Engineer: A tyrosine on a helix of our target, a hydrolase from Gammaproteobacteria, meets all three CDR loops of the starting nanobody.

The target is: MNDSIEHIGTTRLLRIAPQGPALDANGLRDLVGDALGHQAEWIAIPVQRLSPDFFELRSGMAGQWLQMLVNYRLRFAVLGDVSGYRAQSESLDAWITECNRGRDGCFVADWDALQTRLSASAS

The starting binder is: EVQLVESGGGLVKPGGSLRLSCAASGFTISSDLVAWFRQAPGKEREFVSAISPQGETLYARSVKGRFTISRDNAKNSLYLQMNSLRAEDTAVYYCAARLNPPHRPGRPYEFYWGQGTLVTVSS

Analyst: That is the target's Tyr72, with each chain numbered sequentially rather than by an antibody scheme. Nearby, the binder's framework residues Phe37 and Phe47 cover target Leu36 and Gly37, and its Arg61 forms a salt bridge with target Asp30. Every structure and outcome here is predicted, not measured.

Engineer: Each step builds on the best design so far, the reference, and replacements are always in the binder. We begin with serine 31 to tryptophan and serine 52 to phenylalanine. Ser31 in CDR1 has no steady contact, while Ser52 in CDR2 rests against target Asn71 and Tyr72. Is this version a better binder?

Analyst: No, it is predicted to be far poorer, with no reliable pose. Phenylalanine may be too large for the space beside those residues, but the tryptophan could also be responsible.

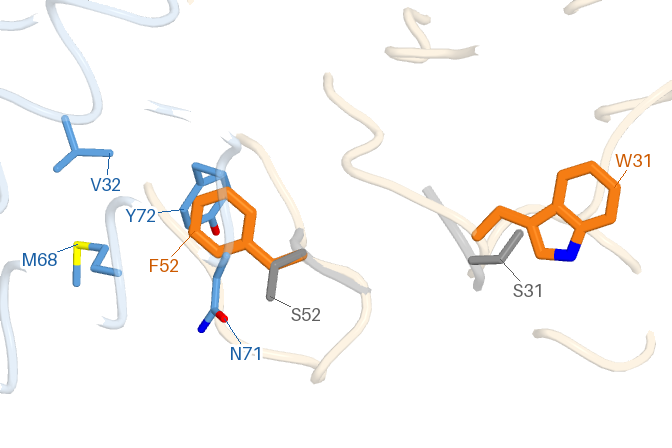
Serine 52 to phenylalanine and serine 31 to tryptophan are overlaid on the earlier pose, with old side chains gray, new ones orange, and target Val32, Met68, Asn71 and Tyr72 blue. Only one of the repeated predictions is pictured each time, with dashes for its possible hydrogen bonds; the discussion ignores those that don't recur across predictions.

Engineer: What happens if we go with serine 52 to alanine alone, beside the same Asn71 and Tyr72?

Analyst: Predicted binding is roughly unchanged, so the reference stays. Alanine touches both residues too, suggesting that the hydroxyl is dispensable here.

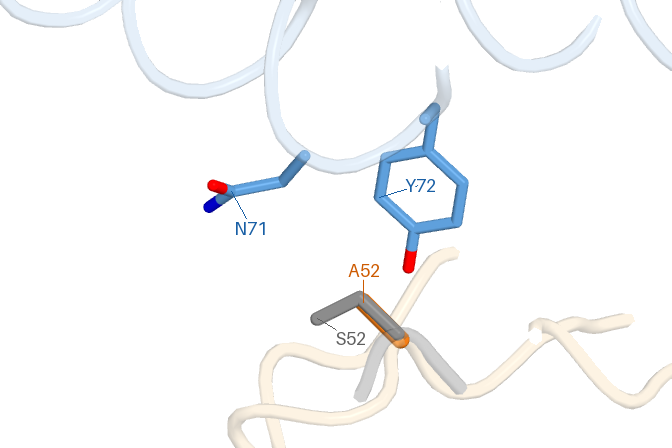
Serine 52 to alanine is shown beside target Asn71 and Tyr72.

Engineer: Pro53 in CDR2 grazes target Asn71, and Tyr109 in CDR3 grazes target Glu41. Does proline 53 to serine with tyrosine 109 to isoleucine bring stronger binding?

Analyst: No, modelled binding weakens. Ser53 has no lasting contact, Ile109 only brushes target Arg73, and binder Gln54 leaves Asn71. Binder Arg98 also ends up near Arg73, so charge repulsion may contribute, though neither replacement can be singled out.

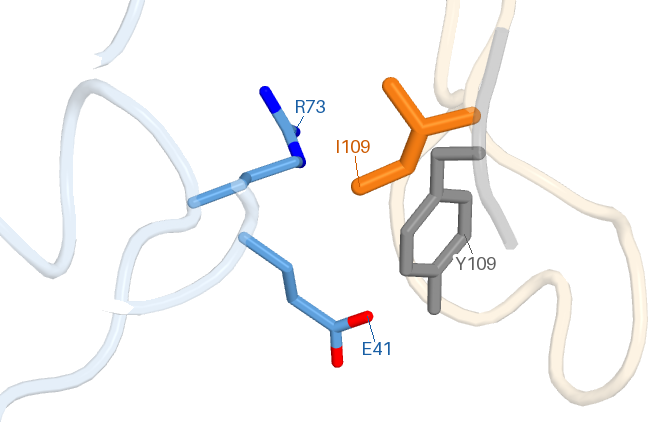
Tyrosine 109 to isoleucine is shown with target Glu41 and Arg73.

Engineer: Suppose we introduce arginine 98 to phenylalanine and tyrosine 109 to arginine, both in CDR3. Arg98 hydrogen-bonds to the backbone of target Tyr72, while Tyr109 just reaches Glu41. What happens?

Analyst: Binding is expected to weaken. Phe98 leans on target Leu36, and Arg109 bonds to the backbone of target Arg73, but Arg98's bond and Gln54's packing are gone. The new contacts apparently fail to repay those losses.

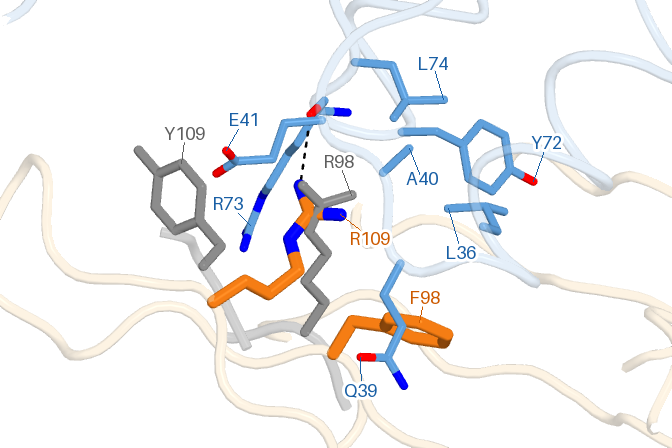
Arginine 98 to phenylalanine and tyrosine 109 to arginine appear near target Leu36, Glu41, Tyr72 and Arg73.

Engineer: Leu58 in CDR2 nestles among target Arg29, Val32, Gly33 and Tyr72. Is binding better after leucine 58 to tyrosine, or not?

Analyst: It is predicted to be much worse, and no convincing pose emerges. This lone replacement suggests that the hollow between the target's helices fits a branched aliphatic side chain but not a long aromatic one.

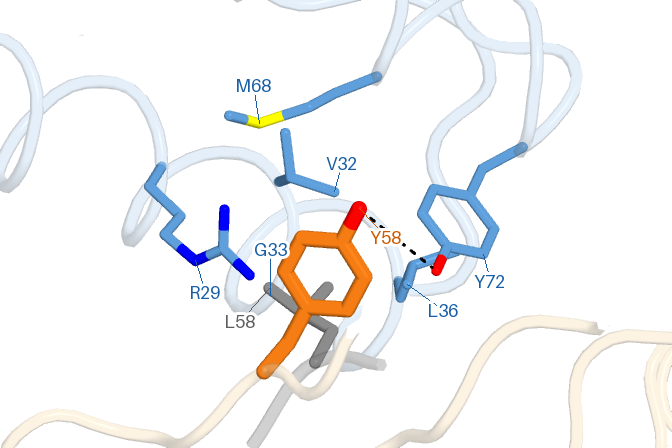
Leucine 58 to tyrosine is drawn among target Arg29, Val32, Gly33 and Tyr72.

Engineer: Leu33 in CDR1 lies against target Leu36 and Tyr72, and Leu58 fills that hollow. True or false: leucine 33 to aspartate with leucine 58 to histidine boosts affinity.

Analyst: False; computed affinity falls sharply, and the binder cannot be placed with confidence. Both replacements bring polar groups to a greasy surface, where shedding water is probably costly. Their shares cannot be separated.

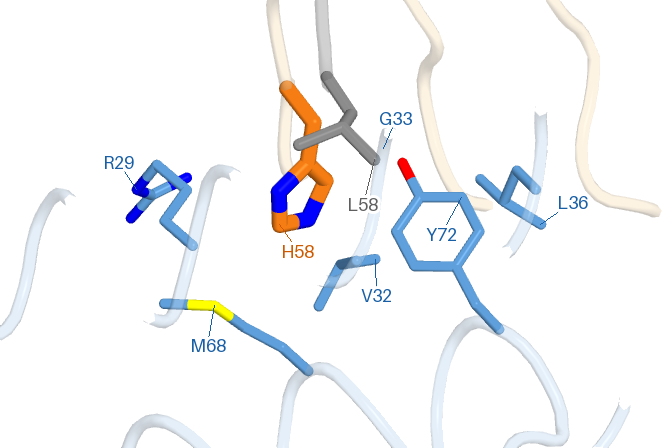
Leucine 58 to histidine is drawn with target Arg29, Val32, Leu36 and Tyr72.

Engineer: Ile51 in CDR2 makes only glancing contact with target Tyr72. Is the isoleucine 51 to proline version a better binder than the reference?

Analyst: Yes, it is the better binder in the prediction and becomes the reference. Proline hardly touches Tyr72 either, but its neighbours shift. Binder Ala50 gains a backbone hydrogen bond to Tyr72, Ser52 bonds to target Asn71, and Pro53 settles against Asn71, while binder Ser52, Gln54 and Glu56 each lose some packing. Proline restricts the backbone, so it may hold the loop in a shape that suits this helix.

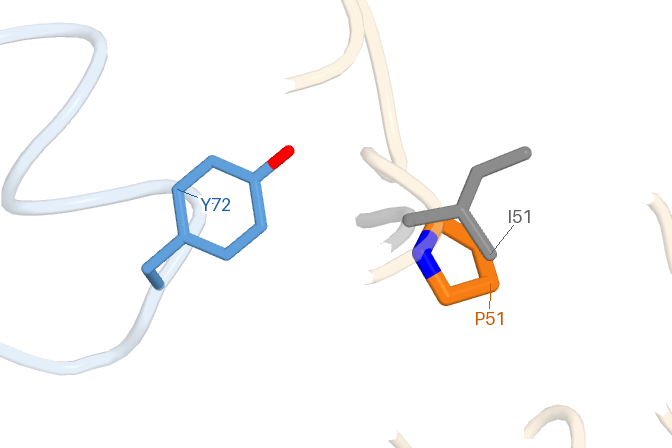
Isoleucine 51 to proline is shown beside target Tyr72.

Engineer: Leu58 now touches target Arg29, Val32 and Tyr72, with a backbone bond to Tyr72, and Tyr109 rests on target Gln39. What happens with leucine 58 to tryptophan and tyrosine 109 to leucine?

Analyst: Predicted binding gets far weaker. Trp58 lies against target Arg29, Asp30 and Met68, having lost Val32 and Tyr72, and Leu109 merely skims target Arg73. Binder Arg61 and Arg98 also lose hydrogen bonds. This fits the idea that rings suit position 58 poorly, although Leu109 may share the blame.

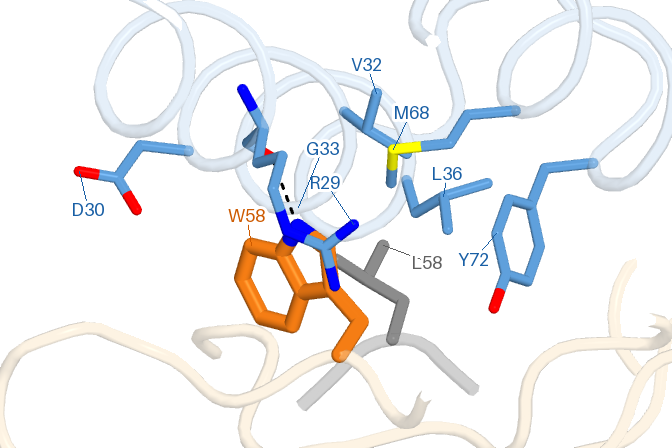
Leucine 58 to tryptophan appears with target Arg29, Asp30, Val32, Met68 and Tyr72.

Engineer: Tyr109 and Phe111 in CDR3 both lean on target Gln39. Does tyrosine 109 to serine with phenylalanine 111 to leucine strengthen binding?

Analyst: No, modelled binding weakens greatly. Leu111 still reaches Gln39, but Ser109 holds nothing steadily. Binder Phe47 leaves target Leu36, and binder Leu58 and Arg98 lose hydrogen bonds, so removing both rings may loosen the wider interface.

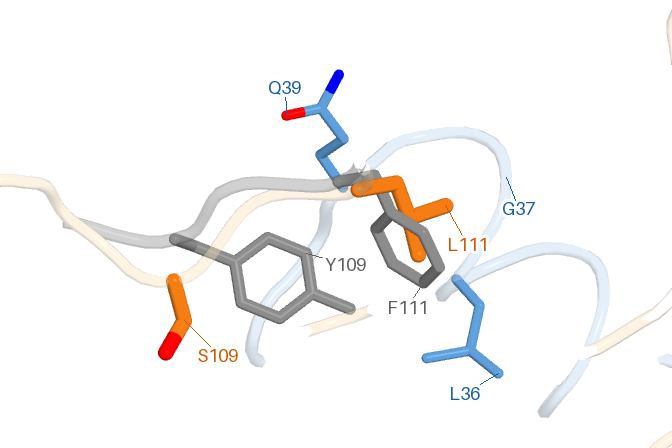
Phenylalanine 111 to leucine and tyrosine 109 to serine appear near target Leu36, Gly37 and Gln39, with the old binder overlaid on the new pose.

Engineer: Leu33 touches target Tyr72, and Arg98 bonds to the target backbone at Tyr72 and Arg73. Suppose we introduce leucine 33 to aspartate and arginine 98 to aspartate. What follows?

Analyst: Binding is expected to be far weaker, with no dependable pose. A carboxylate cannot donate hydrogen bonds to backbone carbonyls as arginine can, and it is a poor substitute for leucine against a ring. Either could explain the loss.

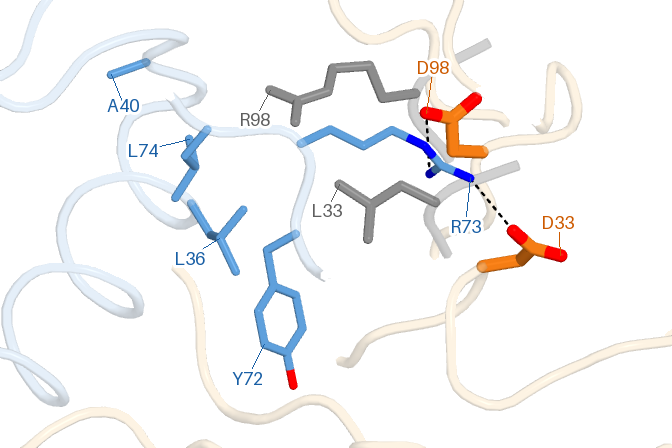
Arginine 98 to aspartate and leucine 33 to aspartate are drawn with target Leu36, Tyr72 and Arg73.

Engineer: Neither Asn100 nor Glu110 in CDR3 has a steady partner on the target. Is binding better after asparagine 100 to glycine and glutamate 110 to phenylalanine, or not?

Analyst: Better, by the prediction, and both enter the reference. Gly100 only brushes target Arg73, while Phe110 covers target Leu36 and Gln39 and makes a backbone bond to Gln39. Binder Tyr109 gains contact with Leu36 and bonds to Gln39 and Tyr72, although binder Phe37 loses its packing. Glycine's flexibility may let the loop lay its rings on the target, but the credit belongs to the pair.

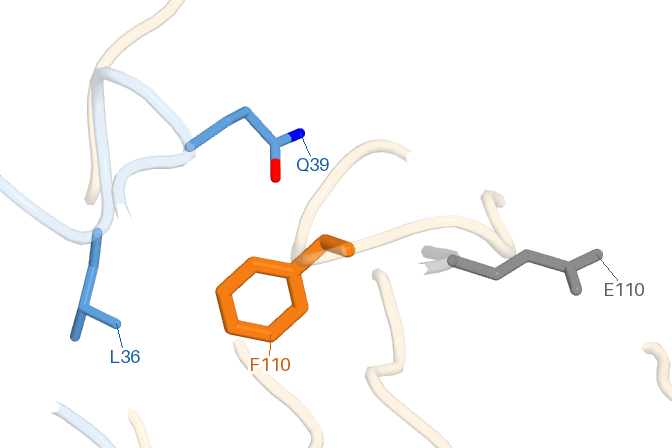
Glutamate 110 to phenylalanine is shown with target Leu36 and Gln39, with the old binder overlaid on the new pose.

Engineer: Glu56 in CDR2 now lies against target Arg29 in a salt bridge. Tyr109 touches target Leu36, Gln39, Glu41, Arg73 and Leu74, and bonds to the backbone of Tyr72 and Arg73. True or false: glutamate 56 to aspartate with tyrosine 109 to methionine boosts affinity.

Analyst: False; computed affinity goes down. Asp56 keeps the salt bridge but not the packing. Met109 retains Leu36, Gln39 and Leu74 while losing Glu41, Arg73 and the side-chain bonds. A flexible chain may fill this site less well than a ring, though the shorter acid could matter too.

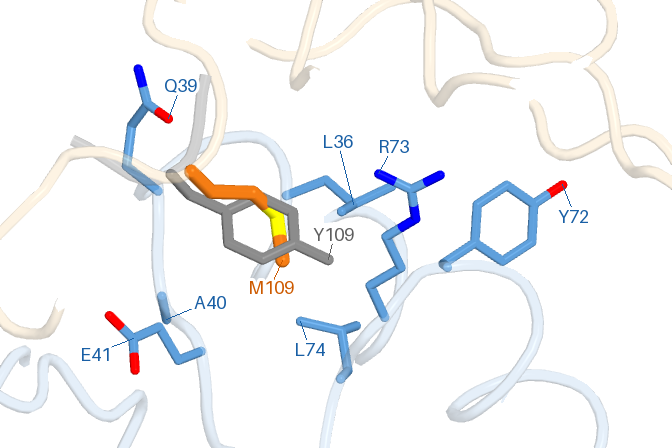
Tyrosine 109 to methionine is drawn among target Leu36, Gln39, Glu41, Arg73 and Leu74.

Engineer: Ser52 hydrogen-bonds to target Asn71, and Tyr109 sits as just described. Does serine 52 to alanine with tyrosine 109 to phenylalanine make a better binder?

Analyst: Yes, it is predicted to be better and becomes the reference. Ala52 rests against Asn71. Phe109 keeps the ring's packing and its own backbone bond to target Gln39, and binder Phe37 returns to target Leu36 and Gly37. The lost hydroxyl bonds may not have repaid the cost of burying polar groups. Ala52 alone makes little difference in the starting design, which hints at Phe109, but the surroundings differ now.

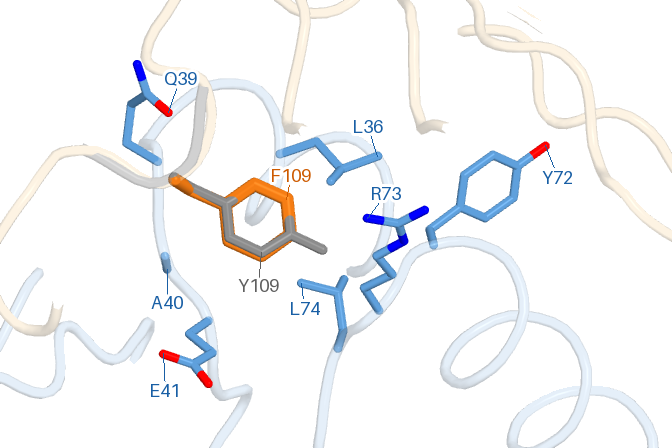
Tyrosine 109 to phenylalanine is drawn among target Leu36, Gln39, Glu41, Tyr72, Arg73 and Leu74.

Engineer: Phe110 touches target Leu36, and its backbone bonds to target Gln39. What happens if we go with phenylalanine 110 to tyrosine?

Analyst: Modelled binding gets weaker. Tyr110 keeps the bond but leaves Leu36. Binder Ala52 comes off target Asn71, and binder Ser31 loses a backbone bond to target Arg73. The hydroxyl probably makes the ring a poorer partner for leucine.

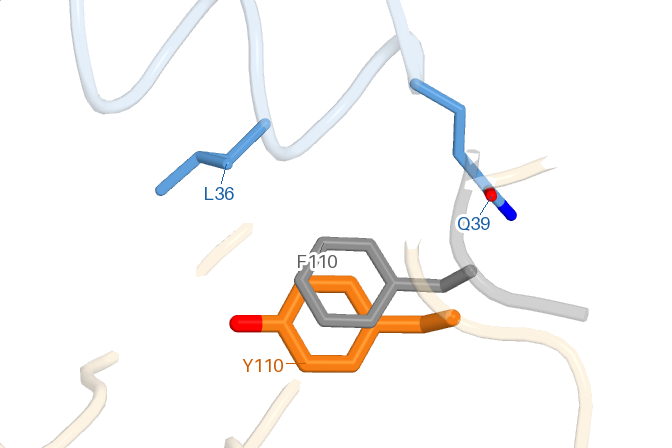
Phenylalanine 110 to tyrosine appears beside target Leu36 and Gln39.

Engineer: Phe109 is surrounded by target Leu36, Gln39, Glu41, Arg73 and Leu74. Does phenylalanine 109 to tryptophan bring stronger binding?

Analyst: No, predicted binding weakens. Trp109 touches only Gln39 and loses the backbone bond, although binder Pro108 picks up Glu41. The double ring seems too large to seat where phenylalanine does.

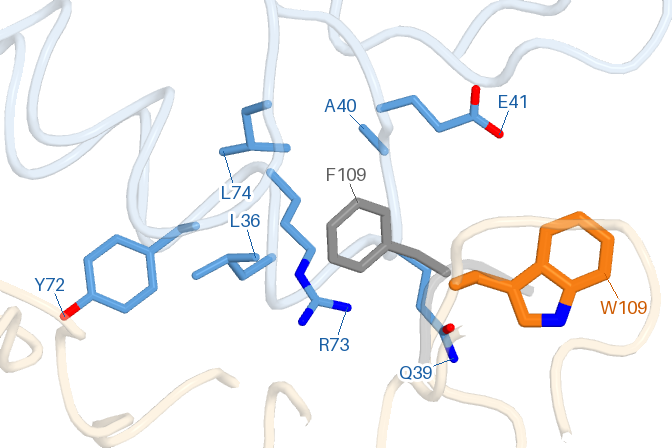
Phenylalanine 109 to tryptophan is shown with target Leu36, Gln39, Glu41, Arg73 and Leu74.

Engineer: Ala50 in CDR2 lies against target Tyr72 and makes a backbone bond to it, while Phe109 occupies the site we just covered. Suppose we introduce alanine 50 to tyrosine and phenylalanine 109 to methionine. What happens?

Analyst: Binding is expected to weaken greatly, and no trustworthy pose remains to explain why. Tyr50 may crowd Tyr72, and methionine gives up the ring at 109, but neither effect is isolated.

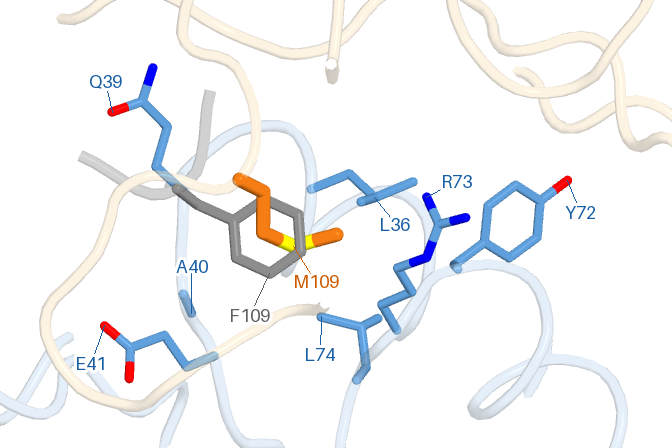
Phenylalanine 109 to methionine appears near target Leu36, Gln39, Tyr72, Arg73 and Leu74.

Engineer: Back at Phe110, with its hold on target Leu36 and Gln39, is binding better after phenylalanine 110 to histidine, or not?

Analyst: It is far worse in the prediction. His110 makes no stable contact, and neighbouring Phe109 loses Leu36 and Gln39, while binder Phe111 moves onto Gln39. A nonpolar ring at 110 appears to help seat this whole stretch of CDR3.

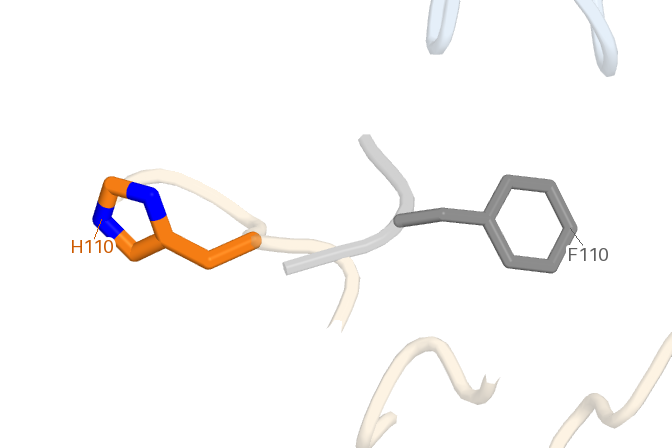
Phenylalanine 110 to histidine is shown with the old binder overlaid on the new pose and no target residue near enough to draw.

Engineer: Which design comes out best overall?

Analyst: The one carrying Pro51, Ala52, Gly100, Phe109 and Phe110. It is predicted to bind far better than the start, with a confidently modelled interface.

Its sequence is: EVQLVESGGGLVKPGGSLRLSCAASGFTISSDLVAWFRQAPGKEREFVSAPAPQGETLYARSVKGRFTISRDNAKNSLYLQMNSLRAEDTAVYYCAARLGPPHRPGRPFFFYWGQGTLVTVSS

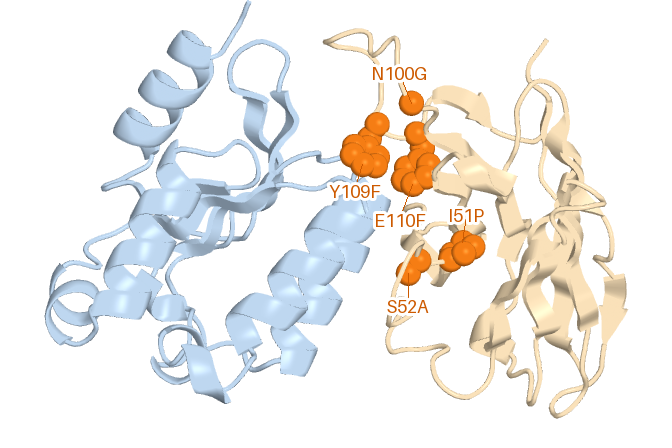
The final complex shows the target in pale blue and the binder in pale orange, with side chains that differ from the start as orange spheres.

Engineer: So what does this target want from a binder?

Analyst: The predictions favor closely fitted nonpolar side chains around target Tyr72 and Leu36. Tyr72 takes the binder's Leu33, Leu58 and small Ala50, with proline at 51 apparently shaping CDR2 and a small residue at 52 facing target Asn71. Leu36 takes plain phenyl rings, from framework Phe37 and Phe47 and from CDR3 Phe109 and Phe110, with glycine at 100 in the same loop. Around that core, the binder's backbone bonds to target Gln39, Asn71, Tyr72 and Arg73, and its Glu56 and Arg61 pair with target Arg29 and Asp30.

The clearest things to avoid are tyrosine at binder position 58, tryptophan at 109, and tyrosine or histidine at 110. With less certainty, because the replacements come in pairs, the predictions also disfavor other rings at 58, bulk at 50 or 52, aspartate at 33, replacing Arg98, and giving up the ring at 109.